Shaping a nanobody against a grapevine expansin

The target is an expansin from Vitis vinifera, possibly a single domain of the protein, and the binder is a 118-residue nanobody.

Target sequence: MSEAAFAEIAGIHADIVPVQYRRVKCHRNGGMRFTVSGNSHYYQVLITNVGLDGEVVAVKVKGSRTGWIPMARNWGQIWQCNINLEGQPLSFEVTTSSGKTLTSYNVASGNWRFGQTFEGKQF

Starting nanobody: EVQLQASGGGLVQPGGSLRLSCAASGITSSIEEMSWYRQAPGKQREVVATIVGRNNTGYQDSVEGRFTISRDMAKNTVYLQMNSLKPEDTAVYFCNAQGFRGNFQNYWGQGTQVTVSS

Structure prediction before any mutation:
Amino acid sequence: MSEAAFAEIAGIHADIVPVQYRRVKCHRNGGMRFTVSGNSHYYQVLITNVGLDGEVVAVKVKGSRTGWIPMARNWGQIWQCNINLEGQPLSFEVTTSSGKTLTSYNVASGNWRFGQTFEGKQF
Amino acid sequence: EVQLQASGGGLVQPGGSLRLSCAASGITSSIEEMSWYRQAPGKQREVVATIVGRNNTGYQDSVEGRFTISRDMAKNTVYLQMNSLKPEDTAVYFCNAQGFRGNFQNYWGQGTQVTVSS
Repeated sequence: MSEAAFAEIAGIHADIVPVQYRRVKCHRNGGMRFTVSGNSHYYQVLITNVGLDGEVVAVKVKGSRTGWIPMARNWGQIWQCNINLEGQPLSFEVTTSSGKTLTSYNVASGNWRFGQTFEGKQF
Repeated sequence: EVQLQASGGGLVQPGGSLRLSCAASGITSSIEEMSWYRQAPGKQREVVATIVGRNNTGYQDSVEGRFTISRDMAKNTVYLQMNSLKPEDTAVYFCNAQGFRGNFQNYWGQGTQVTVSS
């Protein structure tokens, strides 16, 4: 519990509690989760369980036969690339709106299948 | 529809440089991602460099530090500056464009030959 410095100031006036105190939460349970979907023509990852109050603003993926490939946002936290990732262990680099970047190496093994969810690091 | 026209290939000695260009025309407003691929004889086509938006770039490990992808948004043109060329860079180079925002259509240009030899 590193960032839970929330102070309850409910004594005199409950309406004084700033909105920002509501955004200070406990850390997420476990790491970021990466759900791989798509088909043999395009690859998508859904990113969930992201810590901090920042939104994911950039994602890169790396396979064993590729370099770091920037992904394009589709909807919400669904990110896509058209580069063939089949049969390759996958690594993800995630950047939040606060400017923090976290890399999860080889979170999906080379035998991953569409529909599987993998756990990486956490902010 | 999007049409891609690649150019700039040629014969060059090892250590030399080439600059490839790929101009996109047609309905290009949805193009978010552009890439260069290459295919050597008997090999599968592989991604070399990718640019998303104006300046978010990525490179295949074997070319990082030698190749630079860039994009002129006003001209809808992507470039690949290839420096310190090696014989193993010999291939047909293809440009690729991908649509955005719920329509990830995939467009390919004609290839341009790059040959690196003495």

Residues are numbered sequentially along each chain, not by an antibody scheme. All structures and outcomes here are computed predictions, untested by experiment.

The starting design sits on a patch of target loops and strands. From the binder's framework, Tyr37 and Val47 rest against target Ile83, Gln60 hydrogen-bonds to the backbone of target Arg65, and Asp61 forms a salt bridge with target Lys62. In CDR2, Thr50 and Val52 cover target Pro70, while Thr57 makes a backbone hydrogen bond to target Lys60. In CDR3, Gln98 hydrogen-bonds to the backbone of target Asn82, Phe100 lies against target Ala72 and Arg73, and Phe104 meets target Asn74 and Gln80.

Each variant carries replacements in the nanobody and is compared with the baseline, the best design up to that point.

Problem: What does N56E, in CDR2, do to the starting design?

Solution: The predicted effect is negative. Asn56 grazes target Lys60 and Pro70, and with glutamate there the binder cannot be placed reliably. An acid near a lysine looks attractive, but the longer, charged side chain may not suit the spot beside the proline.

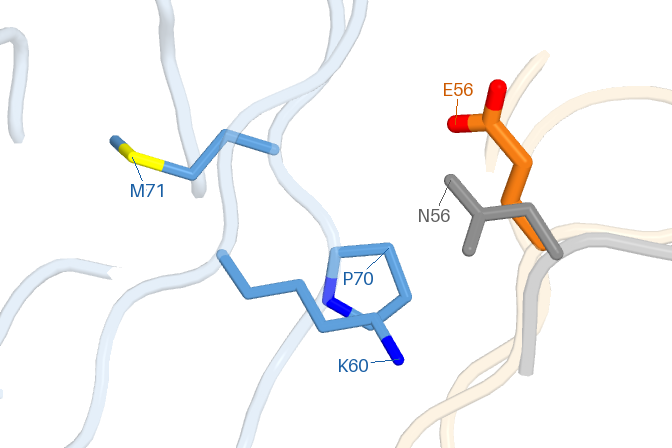
N56E near target Lys60, Pro70 and Met71, with the old side chain gray, the new one orange and target residues blue. Throughout, dashed lines are the polar contacts of just the one model drawn; a bond that most other predictions lack is treated as absent in the text.

Problem: How do I31N, N56P and N106S, one in each CDR, fare together?

Solution: This variant is predicted to bind more weakly, and its position on the target becomes uncertain. In the baseline, Ile31 makes no consistent contact, Asn56 skims target Lys60 and Pro70, and Asn106 brushes target Asn82. Proline could distort CDR2, but none of the replacements can be singled out.

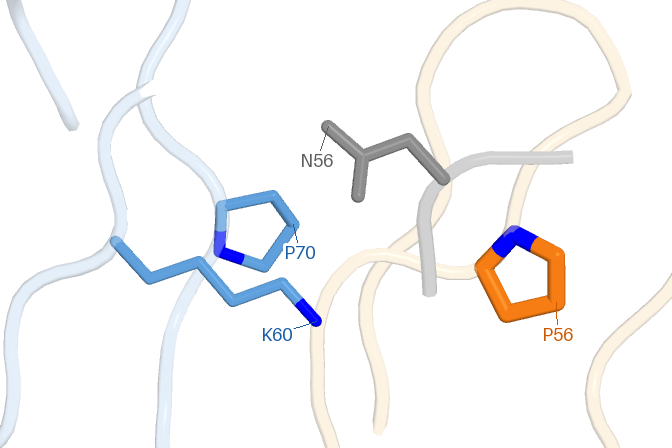
N56P near target Lys60 and Pro70, with the variant overlaid on the earlier design's pose.

Problem: What happens with S35M, at the end of CDR1?

Solution: A weaker binder is expected. Ser35 only just reaches target Ile83, and the methionine version has no dependable binding arrangement. Although methionine suits a hydrophobic neighbor, there is probably too little room for it.

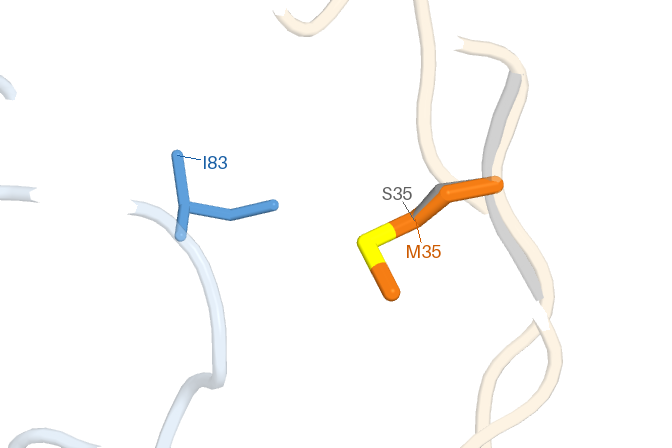
S35M near target Ile83, with the variant overlaid on the earlier design's pose.

Problem: What follows from F104V, in CDR3?

Solution: The variant is predicted to bind more weakly. Phe104 lies against target Asn74 and Gln80, whereas the valine variant finds no clear placement. A short, branched side chain presumably cannot cover the surface that a flat ring does.

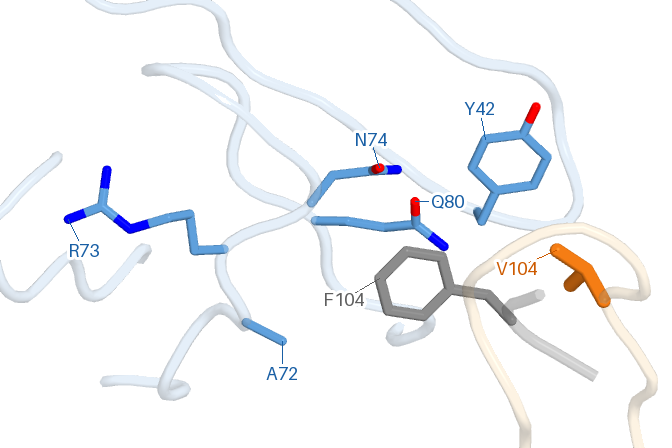
F104V near target Tyr42, Ala72, Arg73, Asn74 and Gln80.

Problem: How does the design respond to Y59T, in CDR2?

Solution: The predicted effect is positive, and this variant becomes the baseline. Tyrosine and threonine both make only glancing contact with target Gly67 and Trp68, so the contacts do not explain the gain.

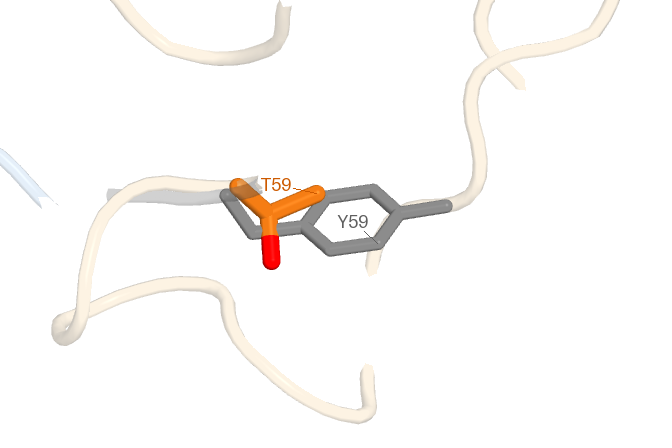
Y59T, with no target residue close enough to be drawn.

Problem: What comes of combining E33M in CDR1 with F100Y and F104Y in CDR3?

Solution: The combination is expected to be a weaker binder and is set aside. Glu33 skims target Ile69, Pro70 and the stretch from Cys81 to Ile83, while Met33 settles against Ile83. Tyr100 keeps the phenylalanine's contacts with target Ala72 and Gln80 and adds Asn82. The ring at 104 moves from target Gln80 to His41 and Asn82, and binder Thr50 now reaches target Ile83. These added contacts do not account for the loss.

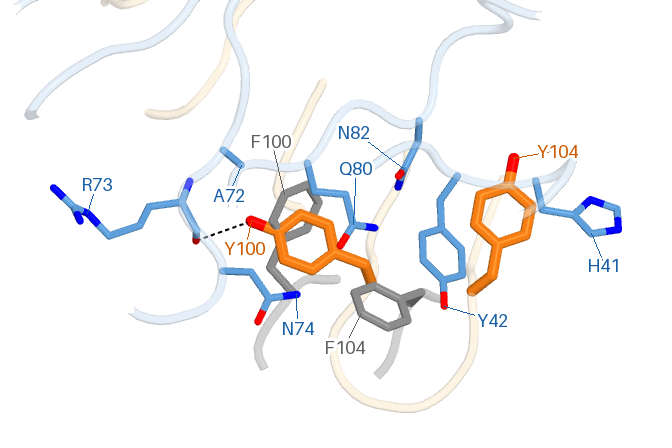
F100Y and F104Y near target His41, Tyr42, Ala72, Arg73, Asn74, Gln80 and Asn82.

Problem: What about E33M and F104Y together with Q98N, in CDR3?

Solution: This variant is predicted to bind more tightly, and all three replacements enter the baseline. Met33 trades the glutamate's faint contacts for a firmer one with target Cys81. Asn98 keeps the hydrogen bond to target Asn82 with a shorter side chain, and the ring at 104 shifts from target Gln80 to Tyr42. Removing a charge from a largely nonpolar patch plausibly helps, but the credit belongs to the set, since E33M and F104Y also appear in the previous variant.

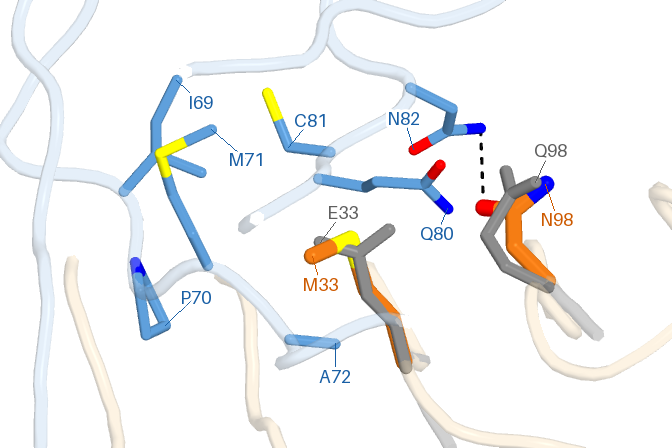
E33M and Q98N near target Ile69, Pro70, Met71, Ala72, Gln80, Cys81 and Asn82.

Problem: What does F100Y do by itself on this baseline?

Solution: The predicted effect is strongly negative. Phe100 nestles against target Ala72, Gln80, Cys81 and Asn82, and the tyrosine variant cannot be positioned with confidence. The added hydroxyl may be crowded or lack a hydrogen-bond partner. Tyr100 does sit on the target in the earlier combination, so the severity seems to depend on its surroundings.

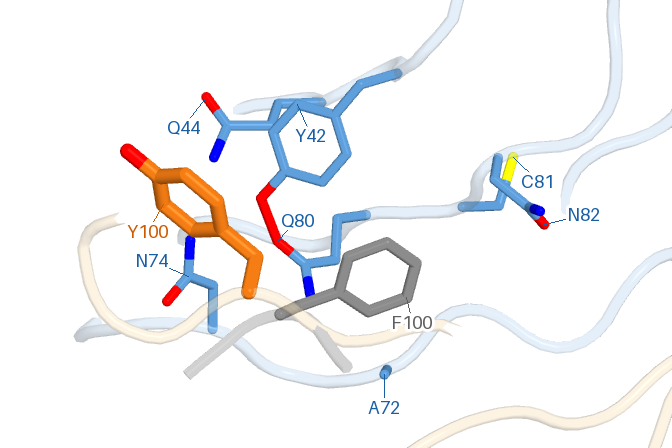
F100Y near target Tyr42, Gln44, Ala72, Asn74, Gln80, Cys81 and Asn82.

Problem: How does T50L, in CDR2, turn out?

Solution: A much weaker binder is expected. Thr50 sits against target Pro70, and with leucine no trustworthy complex emerges. The larger side chain probably holds the two surfaces apart, outweighing any benefit of extra hydrophobicity.

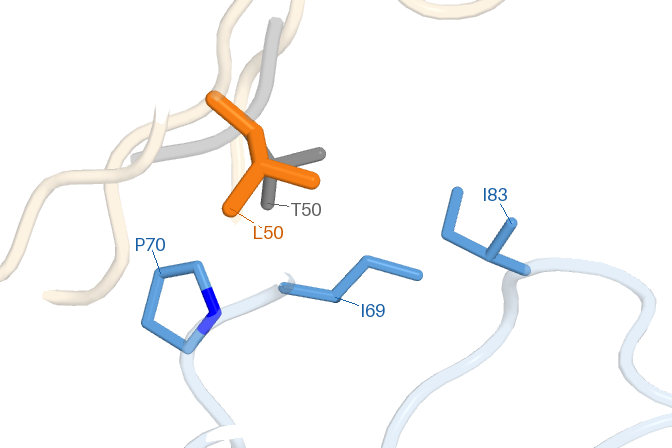
T50L near target Ile69, Pro70 and Ile83.

Problem: What is the effect of T50G with the CDR3 replacements R101H and Y104F?

Solution: Binding is predicted to weaken. Gly50 retains only a trace of the threonine's contact with target Pro70, and His101 loses the arginine's light touch on target Arg73 and Asn74. Phe104 keeps target Tyr42 and adds Gln80.

Elsewhere, binder Tyr37 gains a hydrogen bond to target Asn82, Val47 reaches target Ile69, and Phe100 reaches target Asn74. However, binder Met33 leaves target Cys81, Gln60 loses a hydrogen bond to the backbone of target Gly67, and Asn98 fits less closely against target Asn82. A gap over the proline could contribute, though this variant does not isolate it.

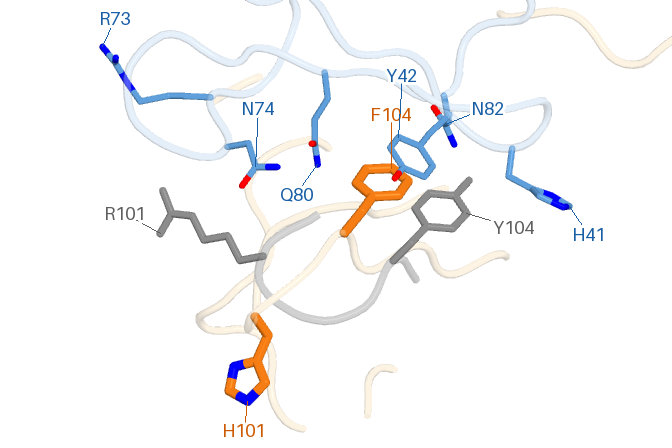
Y104F and R101H near target His41, Tyr42, Arg73, Asn74, Gln80 and Asn82.

Problem: How does V52W, in CDR2, fare?

Solution: It is predicted to bind far more weakly. Val52 fits against target Pro70 and Ala72, but tryptophan leaves the binding geometry unresolved. Its double ring is likely too bulky for a space that valine already fills.

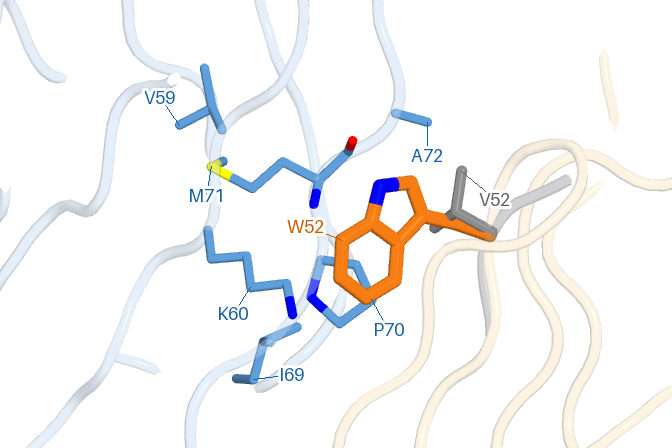
V52W near target Val59, Lys60, Ile69, Pro70, Met71 and Ala72, with the variant overlaid on the earlier design's pose.

Problem: What happens with S35A, in CDR1?

Solution: A stronger binder is expected, and Ala35 joins the baseline. Serine brushes target Ile83, while alanine has no persistent target contact, so no new interaction explains the gain. Together with S35M, this suggests that the position prefers something small, and that shedding a hydroxyl near the isoleucine may help.

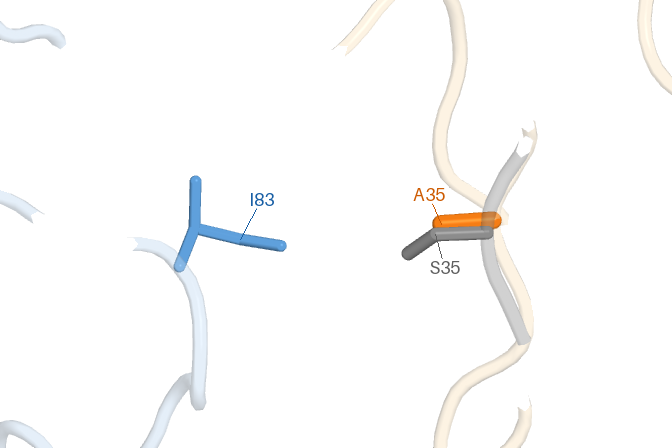
S35A near target Ile83.

Problem: What does T59P do in CDR2?

Solution: The predicted effect is large and negative. Thr59 only skims target Gly67 and Trp68, yet with proline the binder has no reliable placement. Proline restricts the backbone and removes its amide hydrogen, which may disturb the segment carrying binder Thr57, Gln60 and Asp61.

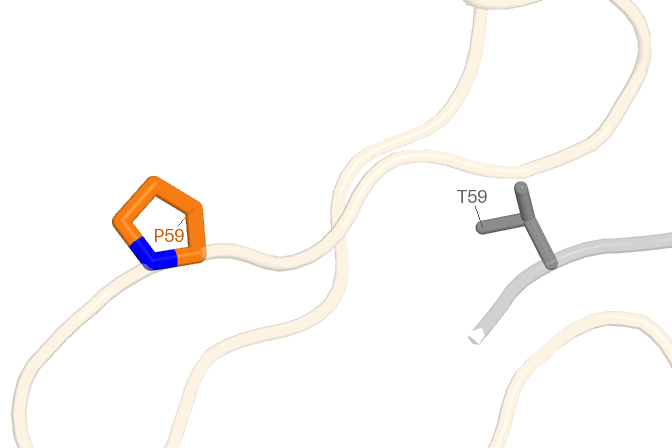
T59P, with the variant overlaid on the earlier design's pose and no target residue close enough to be drawn.

Problem: And T57S, also in CDR2?

Solution: Predicted binding is about the same, so the baseline keeps threonine. Both residues make the backbone hydrogen bond to target Lys60, which would explain why losing a side-chain methyl matters little.

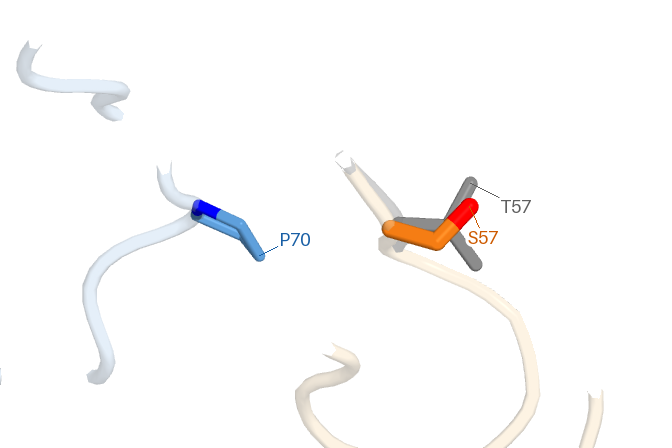
T57S near target Pro70.

Problem: How do I51Q and T59V in CDR2 combine with F100L in CDR3?

Solution: The variant is expected to be a weaker binder. Position 51 still grazes target Pro70, and position 59 still grazes target Gly67 and Trp68. Leu100 keeps target Ala72 and Gln80 but loses the ring's contact with Asn82. That is a plausible cause, although the other replacements could matter too, for example by unsettling the nanobody's fold.

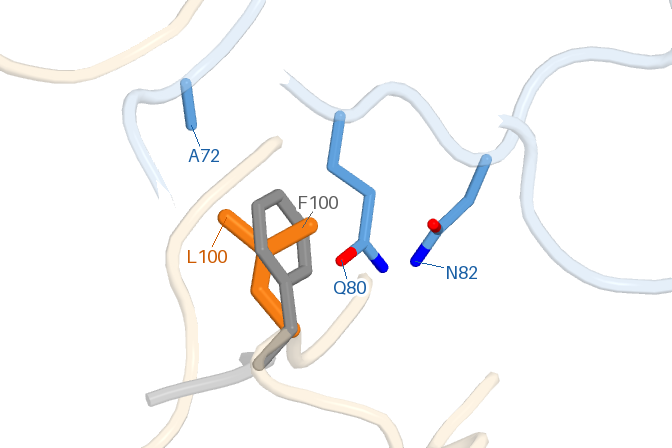
F100L near target Ala72, Gln80 and Asn82.

Problem: What does T50L do now that the baseline carries Ala35?

Solution: Again, much weaker binding is predicted. Thr50 here rests against both target Ile69 and Pro70, and the leucine variant has no convincing fit. The smaller residue at 35 does not appear to make room for it.

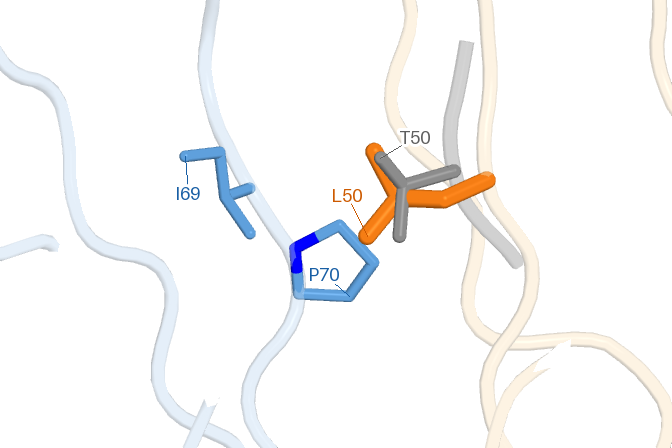
T50L near target Ile69 and Pro70.

The best design overall carries E33M, S35A, Y59T, Q98N and F104Y. It is predicted to bind far more tightly than the start, with a confidently modelled interface.

Final nanobody: EVQLQASGGGLVQPGGSLRLSCAASGITSSIEMMAWYRQAPGKQREVVATIVGRNNTGTQDSVEGRFTISRDMAKNTVYLQMNSLKPEDTAVYFCNANGFRGNYQNYWGQGTQVTVSS

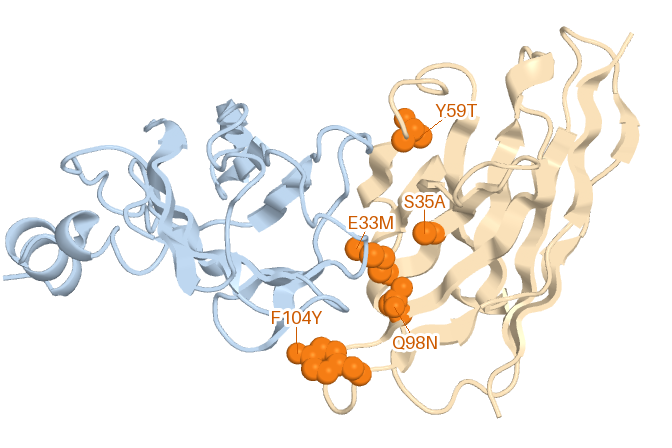
The whole final complex, with the target pale blue, the binder pale orange and side chains that differ from the start as orange spheres.

For this target, the predictions favor a close, mostly nonpolar fit over its Ile69, Pro70, Ala72, Cys81 and Ile83. Binder Thr50 and Val52 supply compact side chains over the proline, with Asn56 alongside. Met33, Tyr37 and Val47 gather around target Ile83, next to a small alanine at 35. Phenylalanine is the preferred residue at binder position 100, spanning target Ala72, Gln80 and Asn82. A ring also seems useful at 104, although Tyr104 is not among the main final contacts.

Polar contacts complete the modelled interface. Binder Asn98 hydrogen-bonds to target Asn82, Gln60 to the backbone of target Arg65 and Gly67, and Asp61 pairs with target Lys62. Binder position 57 bonds to target Lys60 through the backbone and accepts threonine or serine, while threonine is preferred at 59 despite little contact.

The predictions argue against extra bulk at binder positions 35, 50 and 52, glutamate at 56, proline at 59, tyrosine at 100 and valine at 104. Above all, they favor side chains sized to the available space, even where a larger hydrophobic residue looks like a good chemical match.